# Tuning a minibinder against a sigma-70 region 2 protein

The target is an RNA polymerase sigma-70 region 2 domain-containing protein from Rossellomorea, and the sequence used here may be just one domain of it.

Target sequence: MIFADMESIMRKIYKYCLSLTKSACQAEDLVQETMLKAYNVKSCEPGRILTISFLYTTAKNLFIDEKRRRVTGSVLKCKLLISQRKG

Starting design, a 78-residue helical minibinder: SIEEIKRRLKELMEEAARKLEEIRRRRRRLSERERRKFRFFRRLKRLYNRAIDEIVERGEPEIEFLYYLVEWYRKRLQ

Modelled complex:
């Protein structure tokens, strides 16, 4: 199902990500990370059916995680800048 | 067949690489968005290399997913 209508699905995910991030650039990045996560799930569980609902949940979780990291990063930025070698 | 899908995926990867190289040739300094495009391509390339690795058996749906993801990415390169 997801593979047969990828253009429509990507547009829906993009619009959702745009509503979350309020930034076209950030929305595009969030879509990319969401689809990478979805691919990894499909790769590990080939029989799993990926739904649009799964993609929305995945995008939302990634957005929330990024917000938490941004807040945590601001608080810990002065102390952990040296220890954070990967983004 | 899975062989045909892999062949078409290879063509998409090569086309995306050519478009990225054109962007690099036209710009002395890449924007943040352009740098993100290059970083994402490297991640796609790693997935592609693993997908064509015959030691690890890959199903047709996994290869198809990667094919559509790369196609979506390529269209956004212009």
């Amino acid at each position: 199902m997801i593979f047969a209508d990828m253009e429509s699905i990507m547009r829906k995910i993009y619009k959702y990500c745009l509503s979350l991030t309020k930034s076209a650039c950030q929305a595009e990045d969030l879509v990319q990370e969401t689809m990478l996560k979805a691919y990894n799930v499909k790769s590990c569980e080939p029989g799993r059916i990926l739904t649009i609902s799964f993609l929305y949940t995945t995008a939302k979780n990634l957005f929330i995680d990024e917000k938490r990291r941004r807040v945590t990063g601001s608080v810990l930025k002065c102390k952990l800048l040296i220890s954070q070698r990967k983004g | 067949s899975i062989e045909e899908i892999k062949r078409r995926l290879k063509e998409l990867m090569e086309e995306a690489a050519r478009k990225l190289e054109e962007i690099r040739r036209r710009r002395r300094r890449l924007s943040e968005r352009e740098r993100r495009k290059f970083r994402f391509f490297r991640r796609l390339k790693r997935l592609y290399n693993r997908a064509i690795d015959e030691i690890v058996e890959r199903g047709e749906p996994e290869i198809e997913f990667l094919y559509y993801l790369v196609e979506w990415y390529r269209k956004r390169l212009q």

The site is largely helical. It combines the target's acidic E28, D29 and E33 with a more hydrophobic surface that includes M6, M10, V31, M35, L36 and Y39. The binder faces it with its second and third helices.

All structures and binding effects here are computed rather than measured, so they may be mistaken. Each round makes one or more replacements in the baseline, the best binder so far, and is judged against it.

## Round 1: W72F

The binder's W72, on helix 3, rests against the target's M10, V31 and Q32. Replacing it with phenylalanine is predicted to weaken binding greatly.

No reliable arrangement of the two chains emerges. Phenylalanine is aromatic too, but it is smaller and lacks the indole NH, so it may be unable to fill the same role.

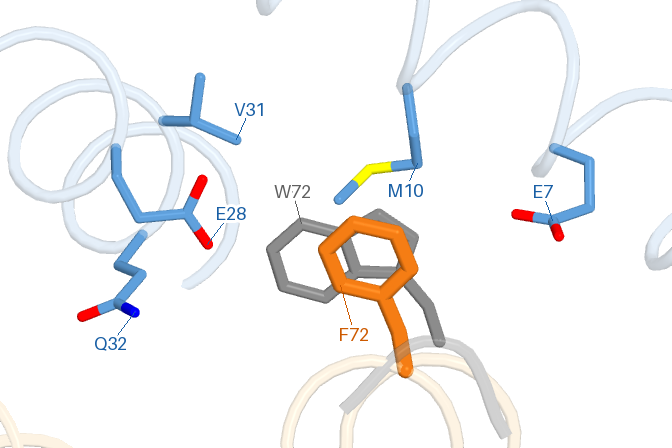
W72F near target M10, V31 and Q32, with the old side chain gray, the new one orange and the target's residues blue. These views use one predicted model apiece and draw its polar contacts as dashes; the text goes by what most predictions agree on, which may be fewer bonds.

## Round 2: F40A

On helix 2, F40 lies across the target's Q32 and L36. Trimming it to alanine is predicted to be harmless, though no improvement, and the baseline stays.

A40 only grazes those residues. Other binder residues may compensate: R33 gains a salt bridge to target D29, L44 reaches L36, and W72 reaches Y14.

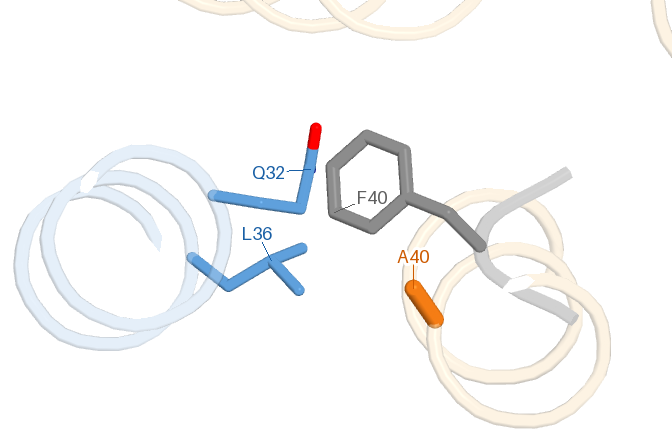
F40A beside target Q32 and L36.

## Round 3: R33W+R43P

Both arginines sit on helix 2. R33 forms a salt bridge with target E28, while R43 forms one with E33 and leans on L36. The predicted effect of replacing them together is strongly negative.

The binder cannot be placed with confidence. Two positive charges facing an acidic surface are gone, and proline tends to break helices, but the share of each replacement is unknown.

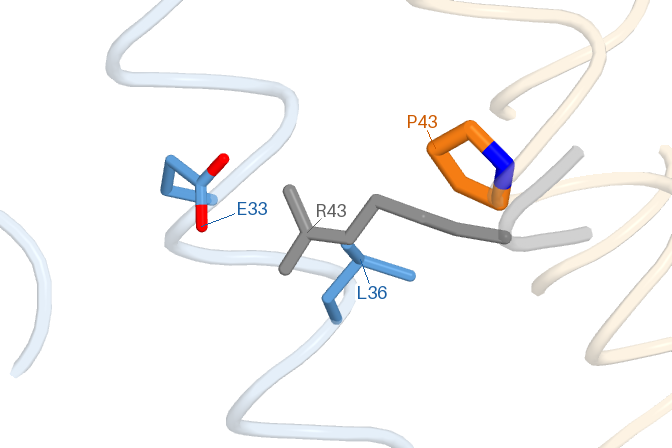
R43P near target E33 and L36, with the variant laid onto the earlier design's pose.

## Round 4: W72Y+K75Y

This round exchanges W72, which contacts target M10, V31 and Q32, along with K75, which just brushes target E7. The pair is predicted to destabilize the complex severely.

Again the binding mode is uncertain. Losing tryptophan could be enough, given round 1, although a contribution from K75Y cannot be excluded.

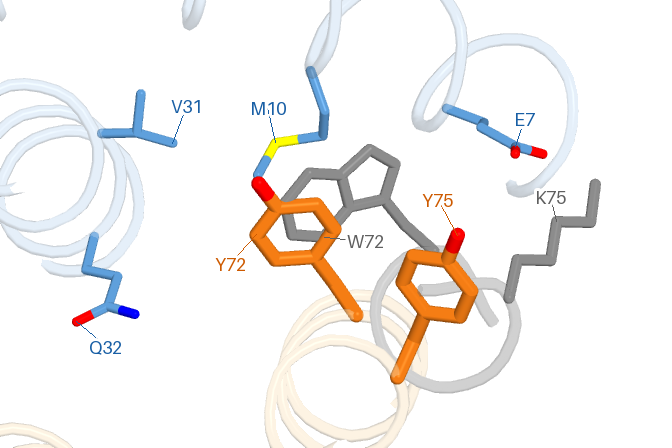
W72Y+K75Y with target E7, M10, V31 and Q32.

## Round 5: F40L

Here leucine takes the place of F40 and its packing against target Q32 and L36. This replacement is predicted to be harmful.

The binder shifts, L40 finds no lasting partner, and binder R33 loses its salt bridge to target E28. Since the smaller alanine is tolerated, lost bulk is an inadequate explanation. Leucine's branched shape may instead favor a different placement.

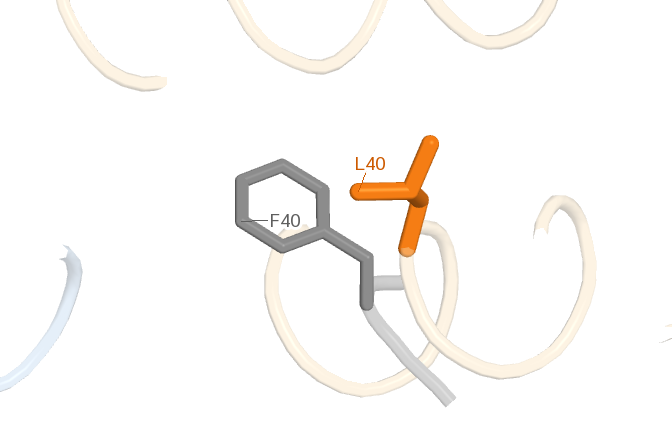
F40L with the old binder laid onto the new pose, where no target residue is close enough to be drawn.

## Round 6: R39E+E64K

Two charges are reversed, at R39 on helix 2 and E64 on helix 3, neither of which makes a steady contact with the target. The predicted effect is strongly positive, and this variant becomes the baseline.

E39 still has no partner, while K64 settles against target F3. Binder R33 adds a salt bridge to target D29, and W72 gains Y14 but gives up Q32. Similar gains at R33 and W72 bring no benefit in round 2, so the contacts explain little. A better charge arrangement on the binder is possible, and neither replacement can be credited alone.

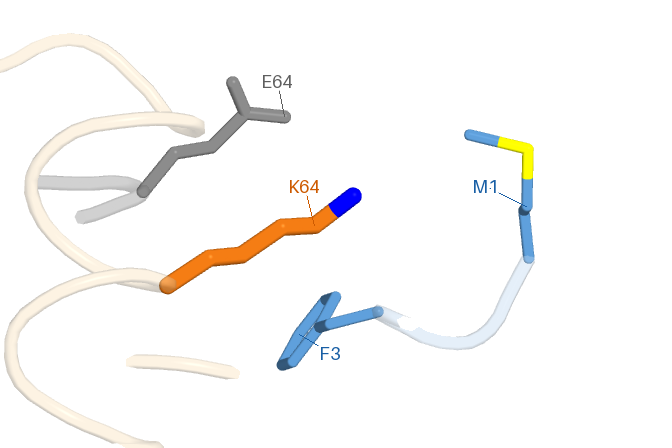
E64K with target M1 and F3.

## Round 7: Y67P+L69R

Within helix 3, Y67 has no regular target partner, whereas L69 sits against target M35 and L36. Changing both is predicted to be very harmful.

No convincing complex forms in the model. Proline could distort the helix, and arginine would push a charge into a hydrophobic contact. Either might suffice.

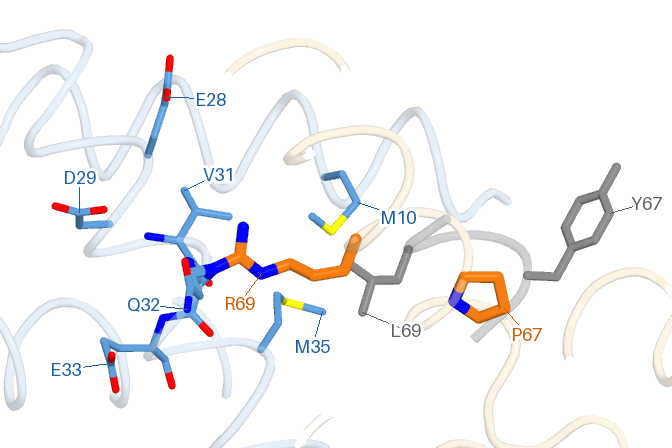
Y67P+L69R with target residues including V31, Q32, E33 and M35.

## Round 8: P61E

P61, near the start of helix 3, has no persistent contact with the target. Glutamate here is predicted to weaken binding, so the baseline keeps proline.

E61 does touch target F3 and forms a salt bridge with K42. Meanwhile, binder K37 loses its salt bridge to target D29, and F40 loses contact with E33. The local gain may come at the cost of fit along helix 2.

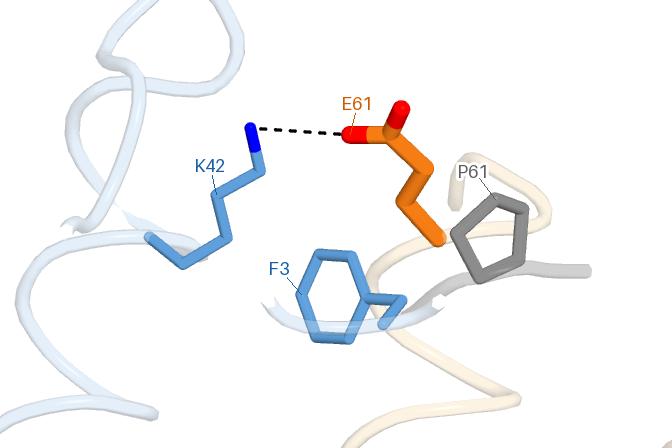
P61E beside target F3 and K42.

## Round 9: F40T+R43H

In the baseline, F40 covers target Q32, E33 and L36, and R43 pairs with E33 while touching L36. The double replacement is predicted to destabilize the complex badly.

The chains have no dependable docking arrangement. Histidine is shorter than arginine and mostly uncharged, and threonine is a poor helix former, so both are plausible contributors.

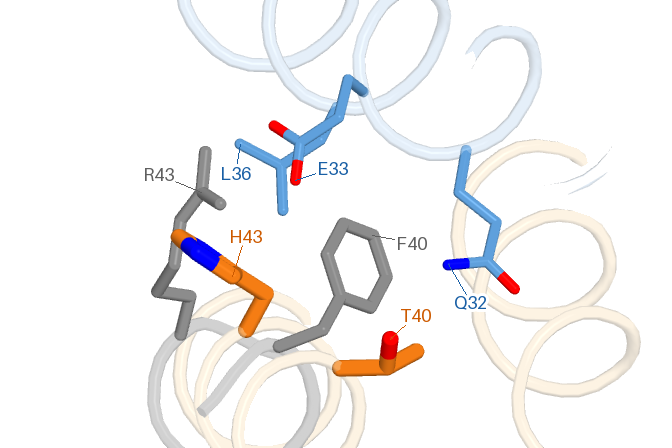
F40T+R43H near target Q32, E33 and L36, with the variant laid onto the earlier design's pose.

## Round 10: F40I+Y73T

F40, with its contacts to target Q32, E33 and L36, is replaced alongside Y73, which only skims Q32. The predicted effect is large and negative.

I40 retains just Q32, and T73 has no steady partner. Binder R33 also loses its salt bridge to target E28, K37 its hydrogen bond to Q32, and W72 its contact with Y14. Both new residues branch at the beta carbon, which may unsettle their helices and explain such widespread losses.

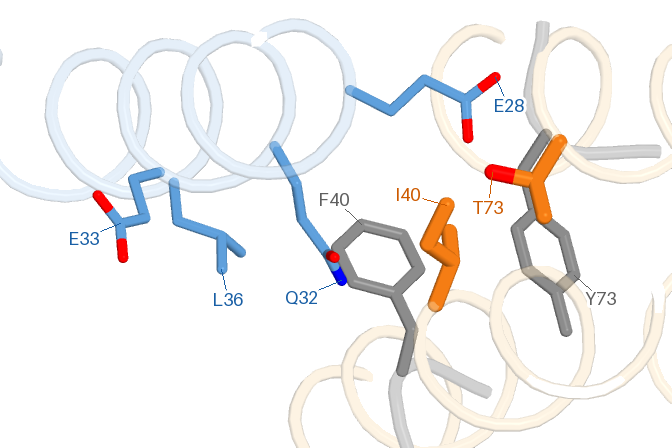
F40I+Y73T with target E28, Q32, E33 and L36.

## Round 11: R43Y+E62L

R43 contacts target E33 and L36, while E62 on helix 3 hydrogen-bonds to target Y39 and S43. Together, these replacements are predicted to weaken binding substantially.

Y43 still meets L36, and L62 lies against Y39, K42 and S43, but the salt bridge to E33 and the hydrogen bonds disappear. Binder L47 and L69 also lose target L36. Packing apparently cannot substitute for the polar interactions, though the two replacements are not separated here.

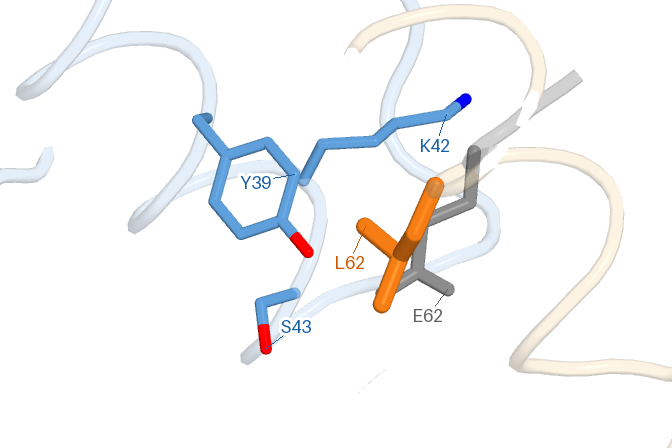
E62L with target Y39, K42 and S43.

## Round 12: L47I

L47 on helix 2 nestles against target L36 and Y39. Isoleucine is predicted to be harmless, with no advantage that would change the baseline.

I47 keeps the same partners, suggesting that this patch accepts either shape of a medium-sized hydrophobic side chain.

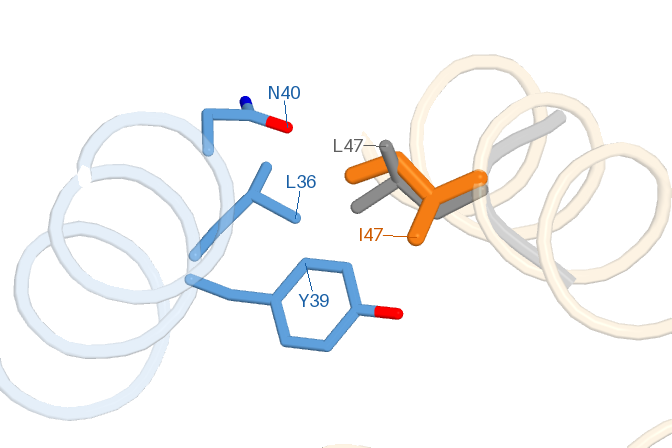
L47I beside target L36, Y39 and N40.

## Round 13: Y73R

Arginine now replaces Y73, whose only contact is a light one with target Q32. The change is predicted to be highly harmful.

The binder's position becomes uncertain, which that marginal contact does not explain. Tyrosine may support the binder's own fold, an idea also consistent with round 10.

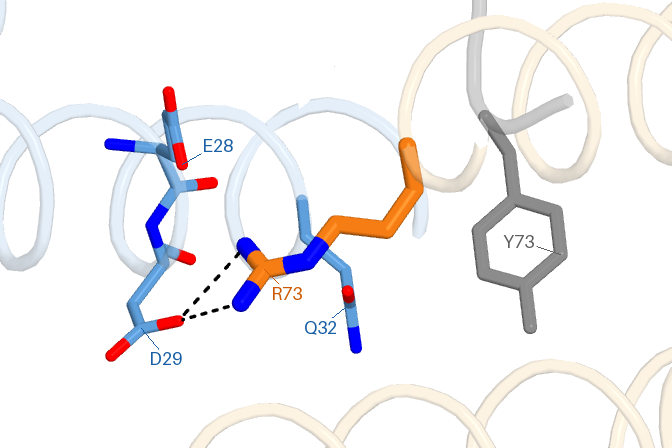
Y73R near target E28, D29 and Q32.

## Round 14: R33K

R33 touches target C25 and forms salt bridges with E28 and D29. Lysine, which carries the same charge, is predicted to destabilize the complex markedly.

K33 makes only glancing contact with C25 and E28. Binder K37 also loses its salt bridge to target D29, and F40 loses E33. Arginine's longer reach and broad guanidinium group probably let it engage neighboring acids in a way lysine cannot.

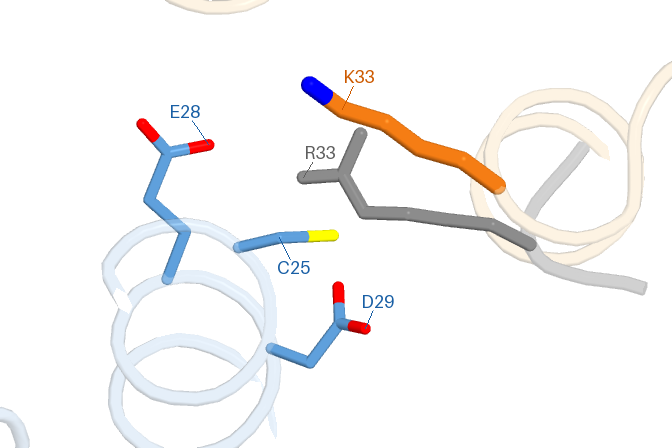
R33K with target C25, E28 and D29.

## Round 15: F65M

F65 on helix 3 sits among target M6, M35, A38, Y39 and L50. Methionine is predicted to strengthen binding, and it joins R39E+E64K in the new baseline.

M65 gives up M35, gains K42 and keeps the other partners. A flexible hydrophobic chain may follow this pocket's contours better than a rigid ring does.

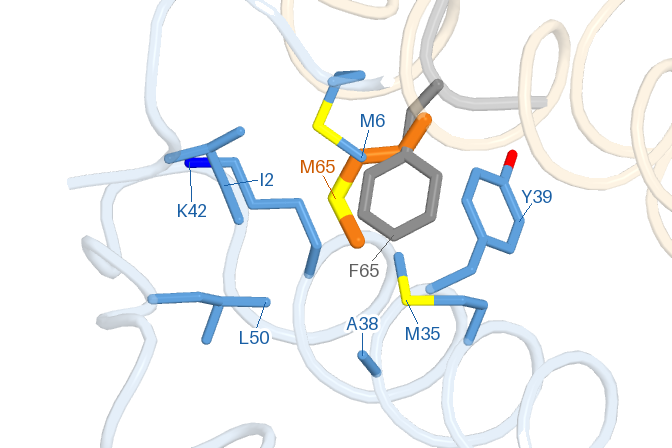
F65M among target M6, M35, A38, Y39, K42 and L50.

## Round 16: P61E

Glutamate is tried at position 61 in the updated baseline, where P61 lightly touches target K42. The predicted effect is neutral, and proline stays.

E61 again forms a salt bridge with K42, and binder W72 regains target Q32. The helix 2 losses of round 8 do not recur, suggesting that the neighboring M65 changes how glutamate is accommodated. In neither setting does the extra salt bridge improve the design.

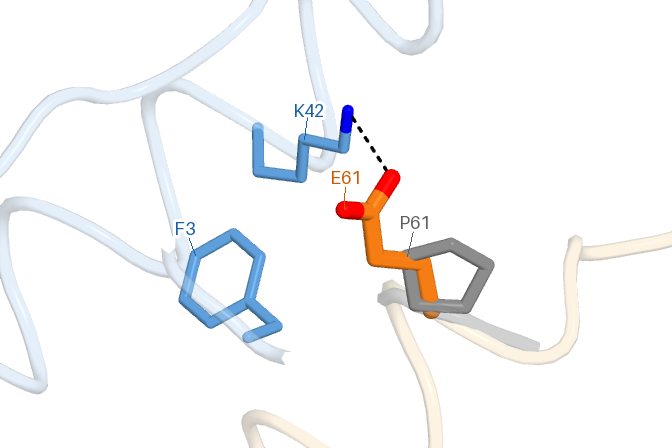
P61E near target F3 and K42.

## Round 17: L69I

L69 now contacts target Q32, M35 and L36. Swapping it for isoleucine is predicted to be harmless but no better, leaving the baseline unchanged.

I69 holds M35 and L36 and trades Q32 for Y39. Binder L47 gains target N40, while M65 loses K42. The hydrophobic core of the contact survives, and the small rearrangements seem to cancel.

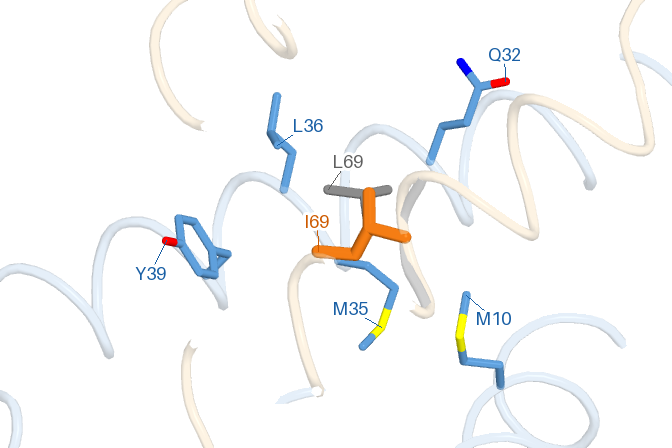
L69I with target Q32, M35, L36 and Y39.

## Round 18: E62M

E62 both packs against and hydrogen-bonds to target Y39 and S43. With methionine in its place, the predicted effect is negative.

M62 touches Y39, K42 and S43 without those hydrogen bonds. R58, in a binder loop, also loses its hydrogen bond to target S43, and M65 loses K42. As round 11 suggests, the target's hydroxyl groups seem better served by a carboxylate than by a hydrophobic chain.

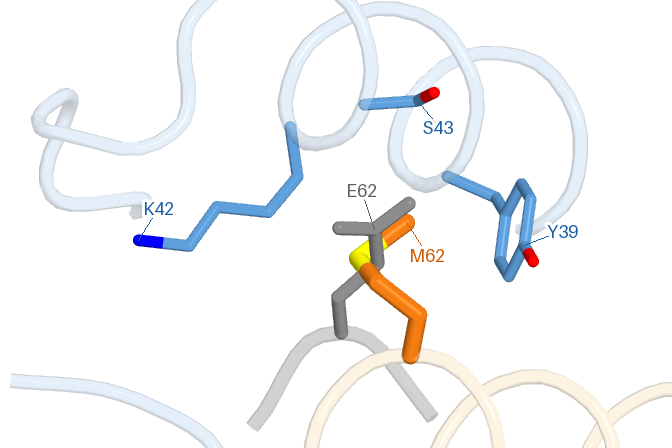
E62M beside target Y39, K42 and S43.

## Round 19: F40A+E62T

This round removes F40's ring from target Q32, E33 and L36 and shortens E62, the partner of target Y39 and S43. The combination is predicted to weaken binding sharply.

No trustworthy placement is found. Threonine may be too short to preserve glutamate's hydrogen bonds. However, F40A was tolerated only in the starting design, so E62T cannot take the blame alone.

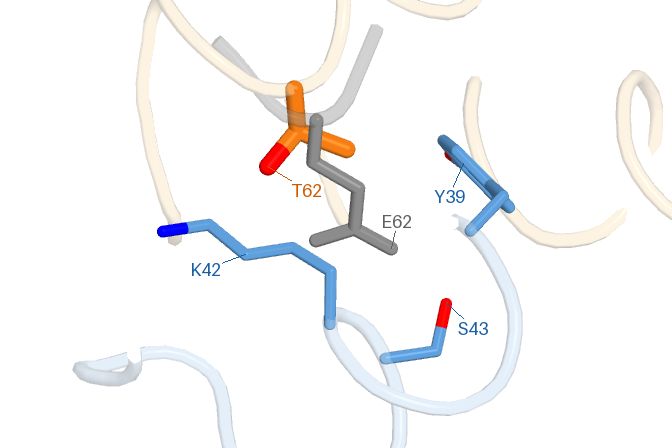
E62T near target Y39, K42 and S43.

## What the target wants from a binder

The best design carries R39E+E64K+F65M. It is predicted to bind far better than the starting design, with a confidently modelled interface.

Final sequence: SIEEIKRRLKELMEEAARKLEEIRRRRRRLSERERRKFEFFRRLKRLYNRAIDEIVERGEPEIKMLYYLVEWYRKRLQ

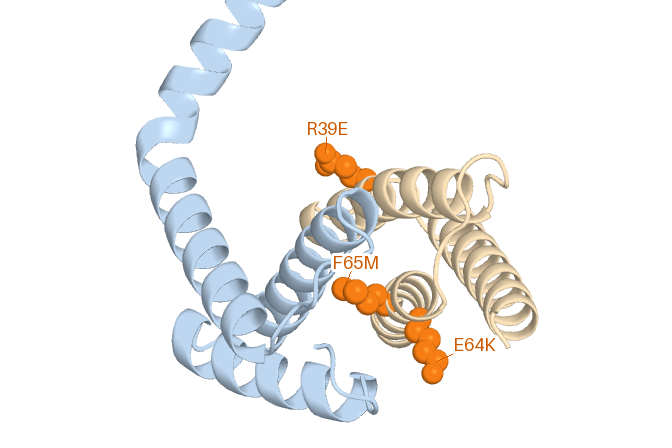
The whole final complex, with the target pale blue, the binder pale orange and the side chains that differ from the start as orange spheres.

The predictions favor positive charges on helix 2 facing the target's acids: binder R33 with E28 and D29, K37 with D29, and R43 with E33. R76 on helix 3 also pairs with target E28. Position 33 prefers arginine even over lysine, while the evidence for R43 comes only from combined replacements.

Hydrophobic binder residues carry the middle of the interface. Tryptophan is favored at 72, against target M10, Y14 and V31, with a hydrogen bond to the E28 backbone. Methionine is favored at 65, in the pocket formed by target M6, A38, Y39 and L50. Positions 47 and 69 accept leucine or isoleucine near target L36. At the polar edge, binder E62 is favored for hydrogen bonding to target Y39 and S43, with R58 also bonding to S43. The E39 and K64 pair is worth keeping, although its predicted benefit remains largely unexplained.

The predictions argue against smaller aromatics at 72, hydrophobic replacements at 62, leucine at 40 and arginine at 73. Variants that put proline inside a helix also fare badly, though always alongside another change. Judge each replacement across the whole interface, because a new salt bridge need not help and a residue that hardly meets the target can still matter.